# Substitutions in a minibinder against a hemerythrin family protein

The starting design is an 82-residue minibinder that lays four strands across a largely helical target, a hemerythrin family protein from Rhodospirillales.

Target sequence: MKDFSLGEAGLTGYRTLDGEHHVQIDLLSAFSRVASGAQEGGDLDEIFDRLVEYTKVHFASEQMLMRLYQYPRFDEHVVDHERTIERLEDLRQALARADETQARAVAADLKEWIIAHICSADLMLGQYLVRLGVGPG

Starting design: SIERIRREIAEFLAEAKDGGPPWRPFRARRGSRIANVAAVVADGEVTFTLIHDGEAEREVVPYSEAEDYLEEIREFLRRALQ

Computed backbone of the complex, before any changes:
Amino acid sequence: MKDFSLGEAGLTGYRTLDGEHHVQIDLLSAFSRVASGAQEGGDLDEIFDRLVEYTKVHFASEQMLMRLYQYPRFDEHVVDHERTIERLEDLRQALARADETQARAVAADLKEWIIAHICSADLMLGQYLVRLGVGPG
Amino acid sequence: SIERIRREIAEFLAEAKDGGPPWRPFRARRGSRIANVAAVVADGEVTFTLIHDGEAEREVVPYSEAEDYLEEIREFLRRALQ
């Protein structure tokens, strides 16, 4: 499986978010390479755990920015975060029972879910922050 | 199905105009093939992001033209899921 690249379509324009999204995409790419390479489950589980941990940190960072700058769609965005965490836990369970084909399917599903969030909820947040001209960018 | 996604996007556009959440991802699947459409409504425009195979393409259209753009989305989904 090839590395992910979103190009300009994945950029919110707010530098902090775009940098954090880059880290998420790097972790997704690492996960996908292991899933496609038939490596043992220990390494795959570890990369998945790192991705989950980083995603939670990223969501906390976004929620801090939303509170600090009084983002009007805070509640709706938090619902998206909650749904994403729930999906990650579902995928962890699927991964625990996965053969190689199922692990590749988990990787594809996770990729699409994370990218869709970046390009929807996070785009709206990033545009709001850019329009306000606040923070380190 | 592709027709379900088109209907859902049309409903989203109406809800966003009426004060509902102004973003939503839409996921389409056929077998092992997956494509997503992400939509954001802001400032009288709709940003559609067409997502397939880990790549994304962004299109910005005026809100008044967004329903006409659904045919382009239908064609994207047909190609992505073939």
């Amino acid at each position: 499986m090839k590395d992910f690249s979103l190009g300009e379509a994945g950029l919110t324009g707010y530098r902090t978010l775009d940098g954090e999204h880059h880290v998420q995409i790097d972790l997704l790419s690492a996960f996908s390479r292991v899933a496609s390479g038939a490596q043992e489950g220990g390494d795959l589980d570890e990369i998945f755990d790192r991705l989950v941990e980083y995603t939670k940190v990223h969501f906390a960072s976004e929620q801090m920015l939303m509170r600090l700058y009084q983002y009007p769609r805070f509640d709706e965005h938090v619902v998206d975060h909650e749904r994403t965490i729930e999906r990650l836990e579902d995928l962890r369970q699927a991964l625990a029972r996965a053969d190689e084909t199922q692990a590749r399917a988990v990787a594809a599903d996770l990729k699409e879910w994370i990218i869709a969030h970046i390009c929807s909820a996070d785009l709206m947040l990033g545009q709001y922050l850019v329009r306000l001209g606040v923070g380190p960018g | 199905s592709i027709e379900r996604i088109r209907r859902e996007i049309a409903e989203f556009l109406a809800e966003a105009k009426d004060g509902g959440p102004p973003w939503r991802p839409f996921r389409a699947r056929r077998g092992s093939r997956i494509a997503n459409v992400a939509a954001v409504v802001a400032d009288g425009e709709v940003t559609f992001t067409l997502i397939h195979d880990g790549e994304a393409e962004r299109e910005v259209v005026p809100y008044s033209e967004a329903e006409d753009y659904l045919e382009e989305i239908r064609e994207f989904l047909r190609r992505a899921l073939q």

All structures and binding effects described here are inferred by computation, not observed in experiments.

On the binder's first strand, Trp23 lies among the target's Arg73, Glu76, His77, Ser120, Ala121 and Met124 and hydrogen-bonds to its Asp80. The binder's Arg27 and Arg29 form salt bridges with target Asp109. The second and third strands cover the target helix running from Ala108 to Met124, and from the fourth, binder Arg58 reaches the target's N-terminal segment.

## V40A

Predicted affinity is much lower with V40A. On the binder's second strand, Val40 packs against the target's Ser120, Leu123 and Met124. Alanine keeps only Met124, and binder Arg58 also loses its packing on Leu123. The smaller side chain probably leaves this mostly nonpolar patch underfilled.

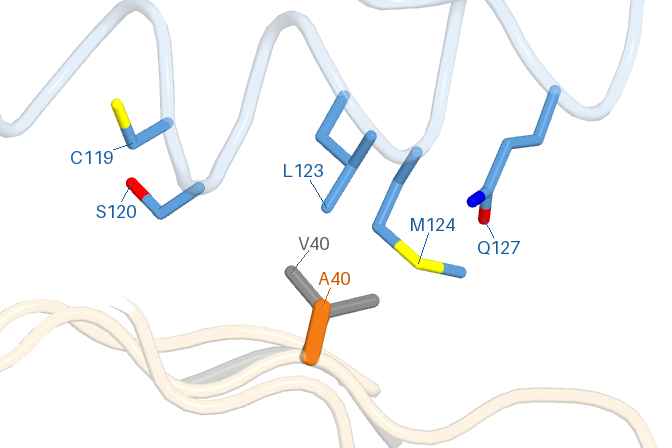
V40A near target Ser120, Leu123 and Met124, with the old side chain in gray, the new one in orange and target residues in blue. Here and below, any dashes link polar atoms that lie close in one sampled model; only those that persist from model to model count as bonds in the text.

## A38M

A38M is computed to be strongly unfavorable. Ala38, on the same strand, rests against the target's Cys119 and Ser120, while the mutant cannot be placed on the target with confidence. There may be room for little more than a methyl group between strand and helix, though an uncertain model cannot establish that.

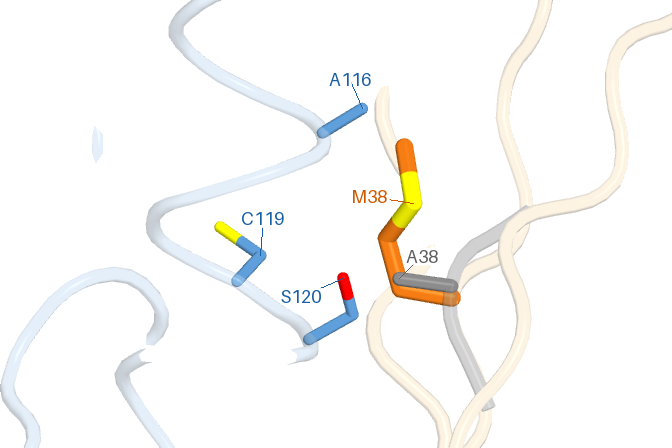
A38M beside target Ala116, Cys119 and Ser120.

## A56S

The A56S mutant has lower predicted affinity. Ala56, on the fourth strand, only grazes the target's Leu6 and Ala9. Serine hydrogen-bonds to the Leu6 backbone, and binder Glu55 gains a salt bridge with target Lys2, but binder Arg27 loses its hydrogen bond to the backbone of target Asp109. These mixed changes do not clearly explain the decline.

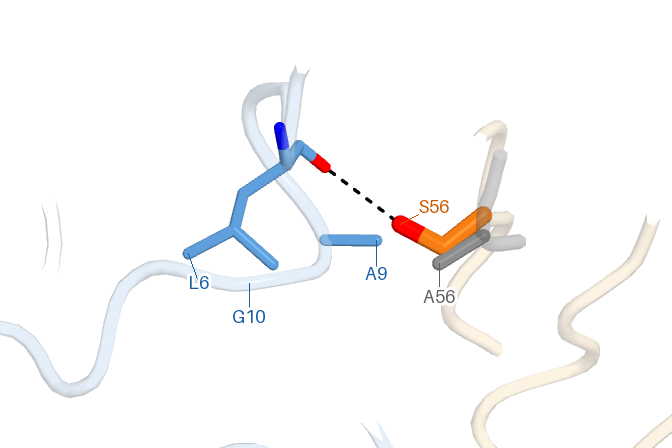
A56S beside target Leu6, Ala9 and Gly10.

## D53N

With D53N, predicted affinity is higher. Asp53 sits in a binder loop, in marginal contact with the target's Lys111 and Glu112, whereas Asn53 hydrogen-bonds to Glu112 through its own backbone. Removing a negative charge near that glutamate plausibly lets the loop settle closer. This mutant becomes the parent sequence.

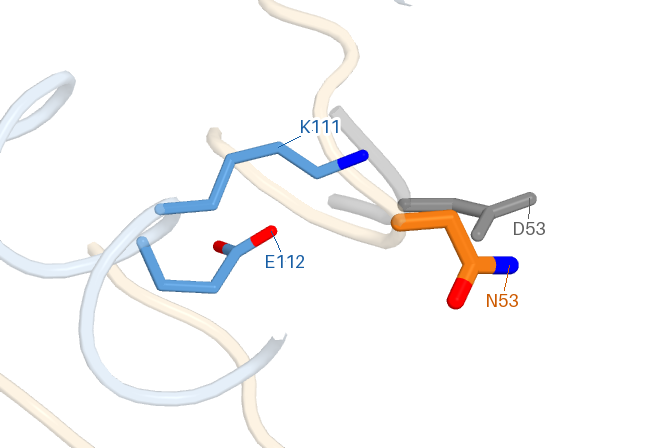
D53N beside target Lys111 and Glu112.

## G19Y

G19Y lowers predicted affinity. Gly19, in a binder loop, just brushes target Arg73. Tyrosine finds no stable partner, and the neighboring Gly20 loses its backbone hydrogen bond to Arg73. The loop may need glycine's conformational freedom to present its backbone to the target.

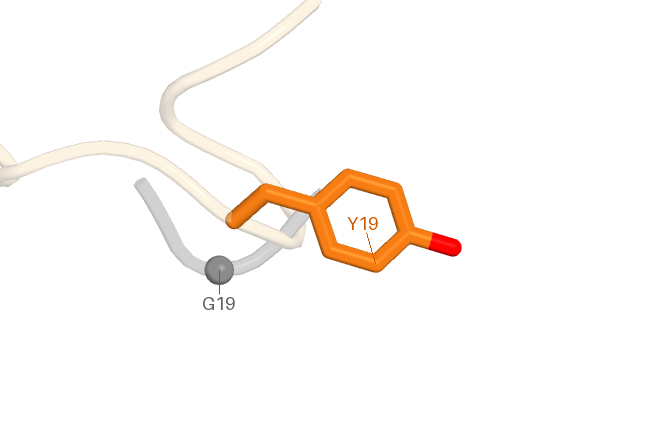
G19Y, with no target residue near enough to be drawn.

## R58M

Predicted affinity falls sharply with R58M. From the fourth strand, Arg58 hydrogen-bonds to the backbone of the target's Ala9 and Leu11 and packs on Ala9 and Leu123. Methionine retains only the Ala9 packing. It can imitate arginine's aliphatic stem but offers no side-chain donor for backbone carbonyls, which likely accounts for much of the loss.

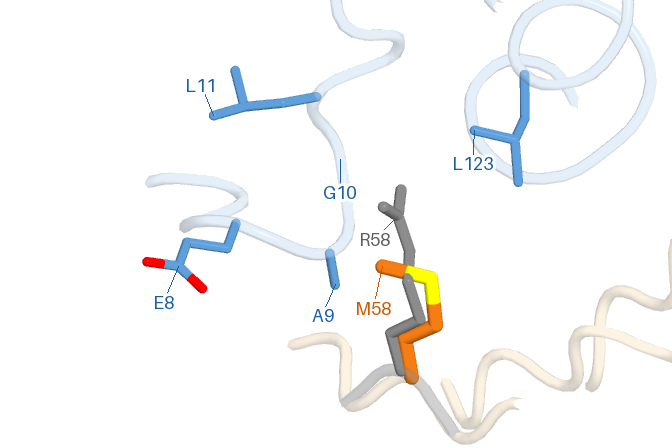
R58M among target Ala9, Gly10, Leu11 and Leu123.

## R27F

The R27F substitution is computed to be unfavorable. On the first strand, Arg27 makes a salt bridge and a hydrogen bond with target Asp109 and packs on Trp113, although it lies close to the like-charged target Arg87. Phenylalanine trades the polar interactions for packing on the target's Glu112, Trp113 and Ala116. The binder's Ile34 and Asn36 also lose packing on Asp109 and Ala116, respectively. The ring apparently cannot make up for the charge pair.

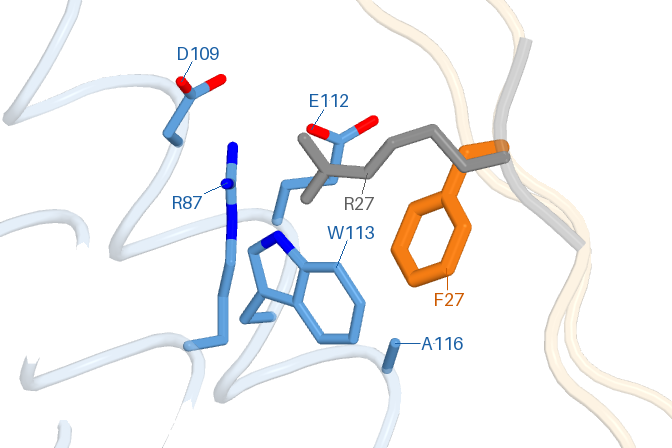
R27F near target Arg87, Asp109, Glu112, Trp113 and Ala116.

## A42E

A42E gives lower predicted affinity. Ala42, on the second strand, scarcely meets the target's Met124 and Gln127. Glutamate packs on Met124 and forms a salt bridge with target Arg131, while binder Gly20 loses its hydrogen bond to target Arg73. That loss, or crowding a second acid beside binder Asp43, may outweigh the new pair.

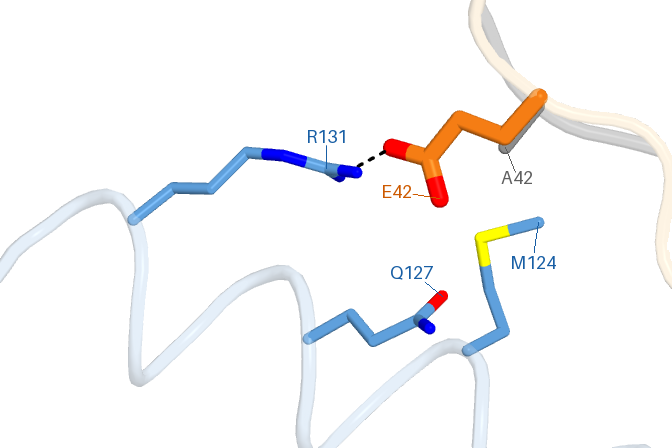
A42E beside target Met124, Gln127 and Arg131.

## D43Y

D43Y leaves predicted affinity about the same. The loop residue Asp43 forms a salt bridge with target Arg131, and tyrosine packs against that arginine instead. Either the interactions are comparable or this edge contributes little. The parent sequence keeps aspartate.

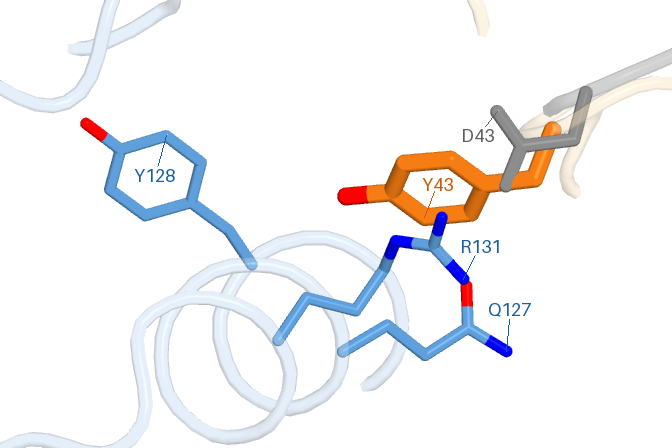
D43Y beside target Gln127, Tyr128 and Arg131.

## I34L

I34L is computed to be roughly neutral and is not kept. On the second strand, Ile34 packs on the target's Asp109 and Glu112, while leucine shifts to Ala108 and Asp109. This stretch of helix seems indifferent to where the side chain branches.

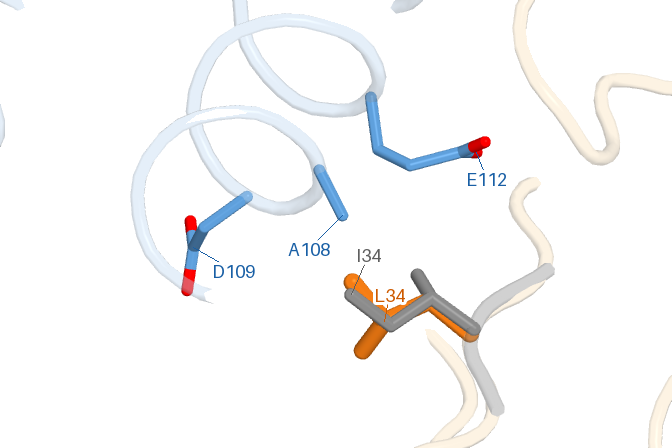
I34L against target Ala108, Asp109 and Glu112.

## I34V

Predicted affinity is also essentially unchanged with I34V. The shorter valine gives up target Asp109 and keeps Glu112. Together with leucine, this suggests a loose fit that accepts several aliphatic shapes. Isoleucine stays.

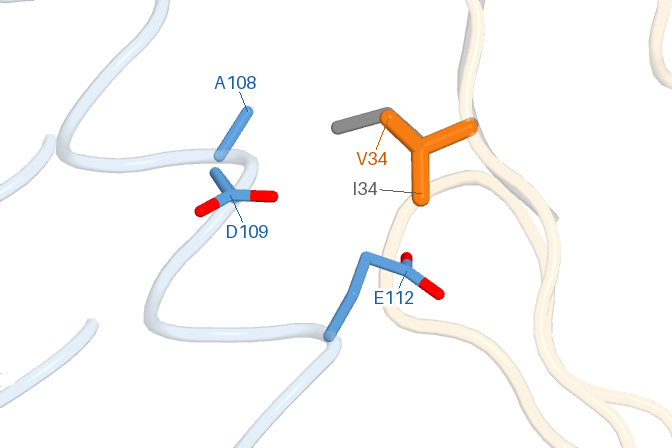
I34V against target Ala108, Asp109 and Glu112.

## I51M

For I51M, predicted affinity is lower. Ile51, on the third strand, packs on the target's Ile115 and Ala116, and methionine moves to Ile115 and Cys119. The binder's Arg27 and Arg29 gain salt bridges with target Glu112, but its Asn36 loses a hydrogen bond to that residue and its Ile34 loses contact with target Asp109. A rigid, beta-branched side chain may seat the sheet better than a flexible one.

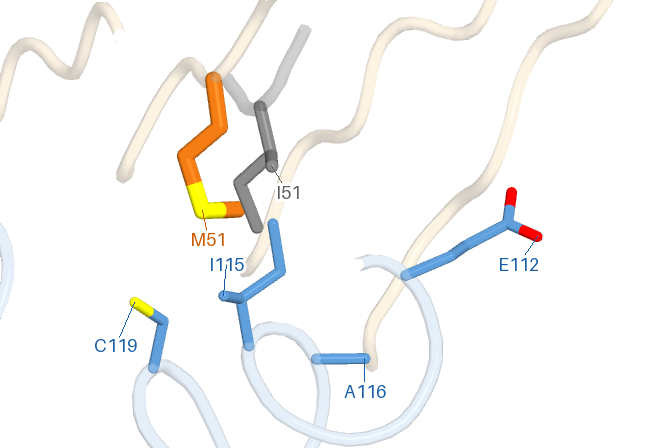
I51M near target Glu112, Ile115, Ala116 and Cys119.

## T49S

T49S is computed to be favorable. Threonine and serine both pack on target Cys119 from the third strand, so the contacts do not explain the gain. Dropping a methyl group may ease a tight approach to the helix. Ser49 joins Asn53 in the parent sequence.

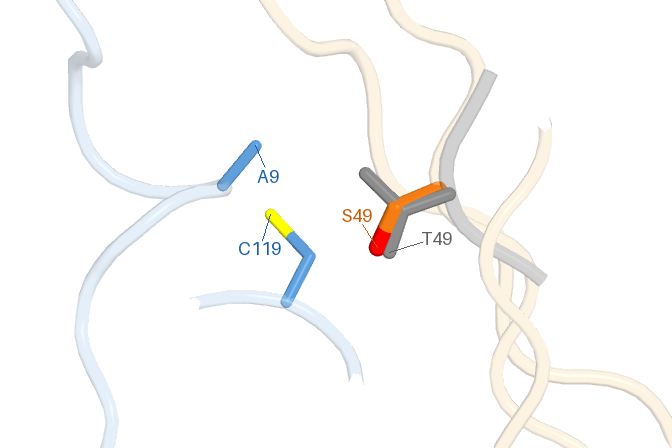
T49S near target Ala9 and Cys119.

## A35M

The A35M mutant has far lower predicted affinity. Ala35, on the second strand, hardly reaches target Glu112, and methionine makes no consistent target contact, so the contacts give little explanation. Because side chains alternate along a strand and both neighbors face the target, this one probably points into the binder, where added bulk could disturb the fold.

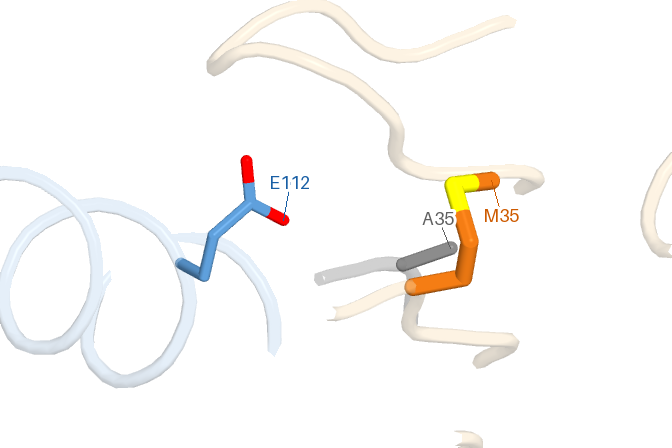
A35M near target Glu112.

## R27Y

R27Y is computed to be unfavorable. Tyrosine packs on the target's Trp113 and Ala116 but gives up arginine's salt bridge and hydrogen bond with Asp109. As with phenylalanine, aromatic packing seems a poor exchange for a positive charge at this position, and the hydroxyl does not restore the link.

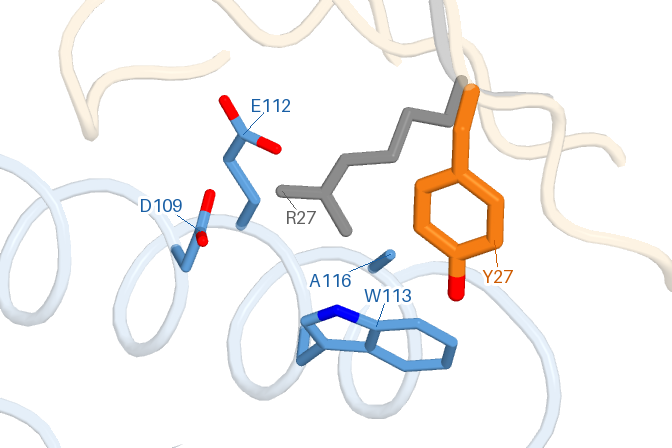
R27Y near target Asp109, Glu112, Trp113 and Ala116.

## V40I

Predicted affinity drops with V40I. In the current parent sequence, Val40 packs on the target's Ser120 and Leu123, and isoleucine adds Met124, so lost contact is not the explanation. With alanine also disfavored, valine may be the size that fills the space without pushing strand and helix apart.

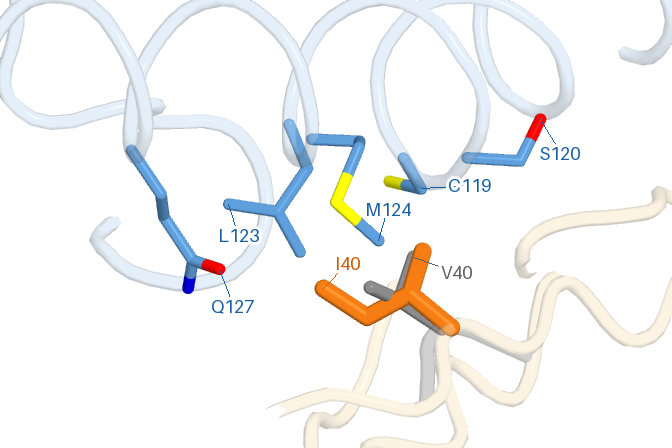
V40I against target Ser120, Leu123 and Met124.

## P22A

P22A makes little difference to predicted affinity. The loop residue Pro22 packs on the target's Arg73 and Met124, which alanine only skims. Binder Pro21 leaves target Glu76 to engage both of those residues, while binder Trp23 loses packing on the target's Arg73 and His77 and gains it on Asp80. The rearrangement appears to compensate, and proline is retained.

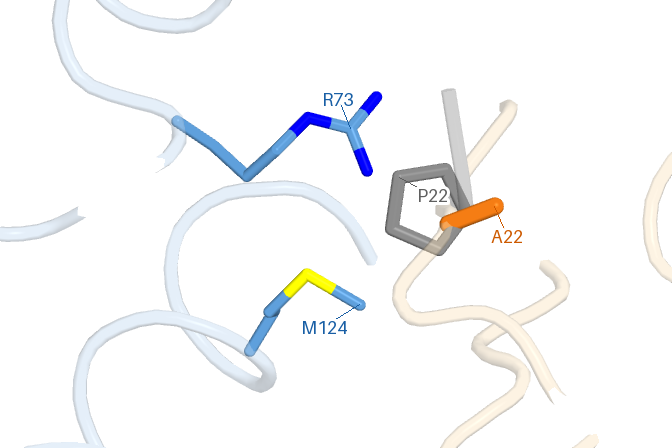
P22A beside target Arg73 and Met124.

## R29E

The charge reversal R29E is computed to be about neutral. On the first strand, Arg29 pairs with target Asp109 but also sits near the positive target Arg87, and glutamate engages neither steadily. The lost attraction and relieved repulsion may cancel, or Arg27 may be partner enough for Asp109. The parent sequence is unchanged.

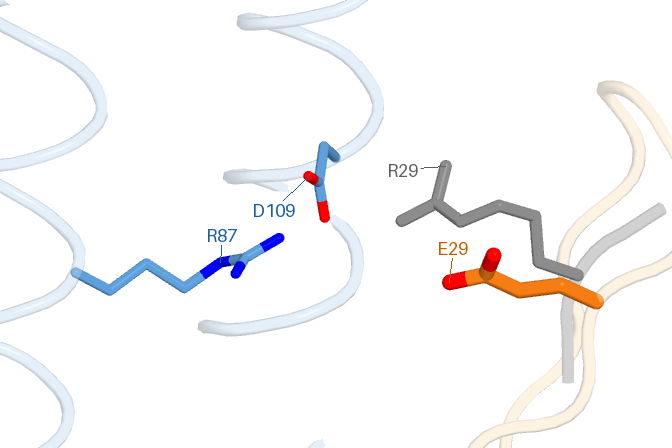
R29E near target Arg87 and Asp109.

## N36Y

N36Y gives higher predicted affinity. On the second strand, Asn36 hydrogen-bonds to target Glu112 and packs on Ala116. Tyrosine lays its ring against the target's Glu112, Trp113 and Ala116 and hydrogen-bonds to its Arg87 and Asp109. Binder Pro25 gains packing on Trp113, Ile34 reaches target Ala108, and Ala38 exchanges target Ser120 for Ala116. The aromatics at position 27 reach much the same patch, but Tyr36 covers it while Arg27 keeps its salt bridge, which may explain the difference. The substitution is carried forward.

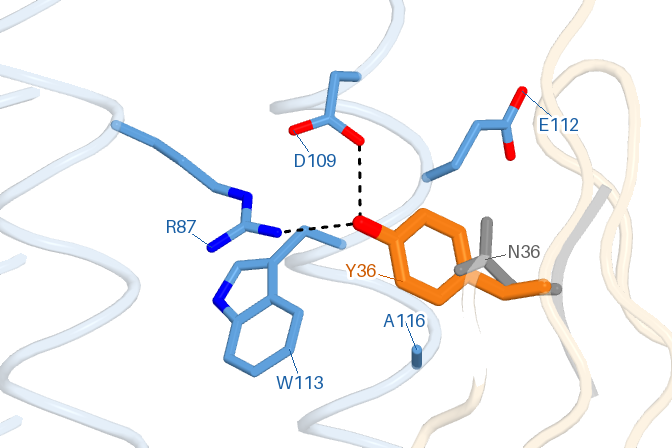
N36Y among target Arg87, Asp109, Glu112, Trp113 and Ala116.

## The final design

The best design of the run combines D53N, T49S and N36Y. Its interface is modeled with confidence, and its predicted affinity is much higher than that of the starting design.

Final sequence: SIERIRREIAEFLAEAKDGGPPWRPFRARRGSRIAYVAAVVADGEVTFSLIHNGEAEREVVPYSEAEDYLEEIREFLRRALQ

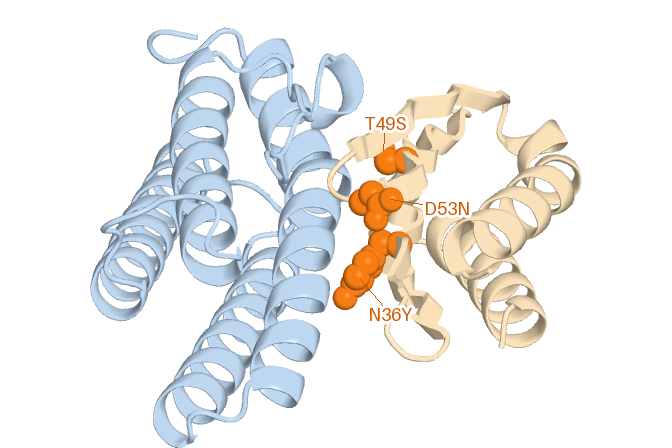
The whole final complex, with the target in pale blue, the binder in pale orange and side chains that differ from the start as orange spheres.

## What this target wants

The predictions favor a sheet fitted closely to the target helix from Ala108 to Met124. On the binder, that means small residues at 38 and 49, valine at 40 and isoleucine at 51. Tyrosine at 36 suits the patch around target Trp113, offering both a ring and a hydroxyl. Binder Trp23 sits in a broad site around the target's Asp80 and Met124, though its importance is untested by substitution.

The favored polar anchors are binder Arg58 against the backbone of the target's Ala9 and Leu11, and binder Arg27 against target Asp109. Neutral asparagine is preferred to aspartate at 53, near target Glu112, and glycine to tyrosine at 19. Binder positions 22, 29, 34 and 43 tolerate the substitutions tried.

The predictions argue most strongly against bulk at binder positions 35 and 38, shrinking Val40 and removing the hydrogen bonds of Arg58. They also disfavor aromatics at 27, isoleucine at 40 and methionine at 51, along with Glu42 and Ser56, whose new polar contacts come with lower computed affinity.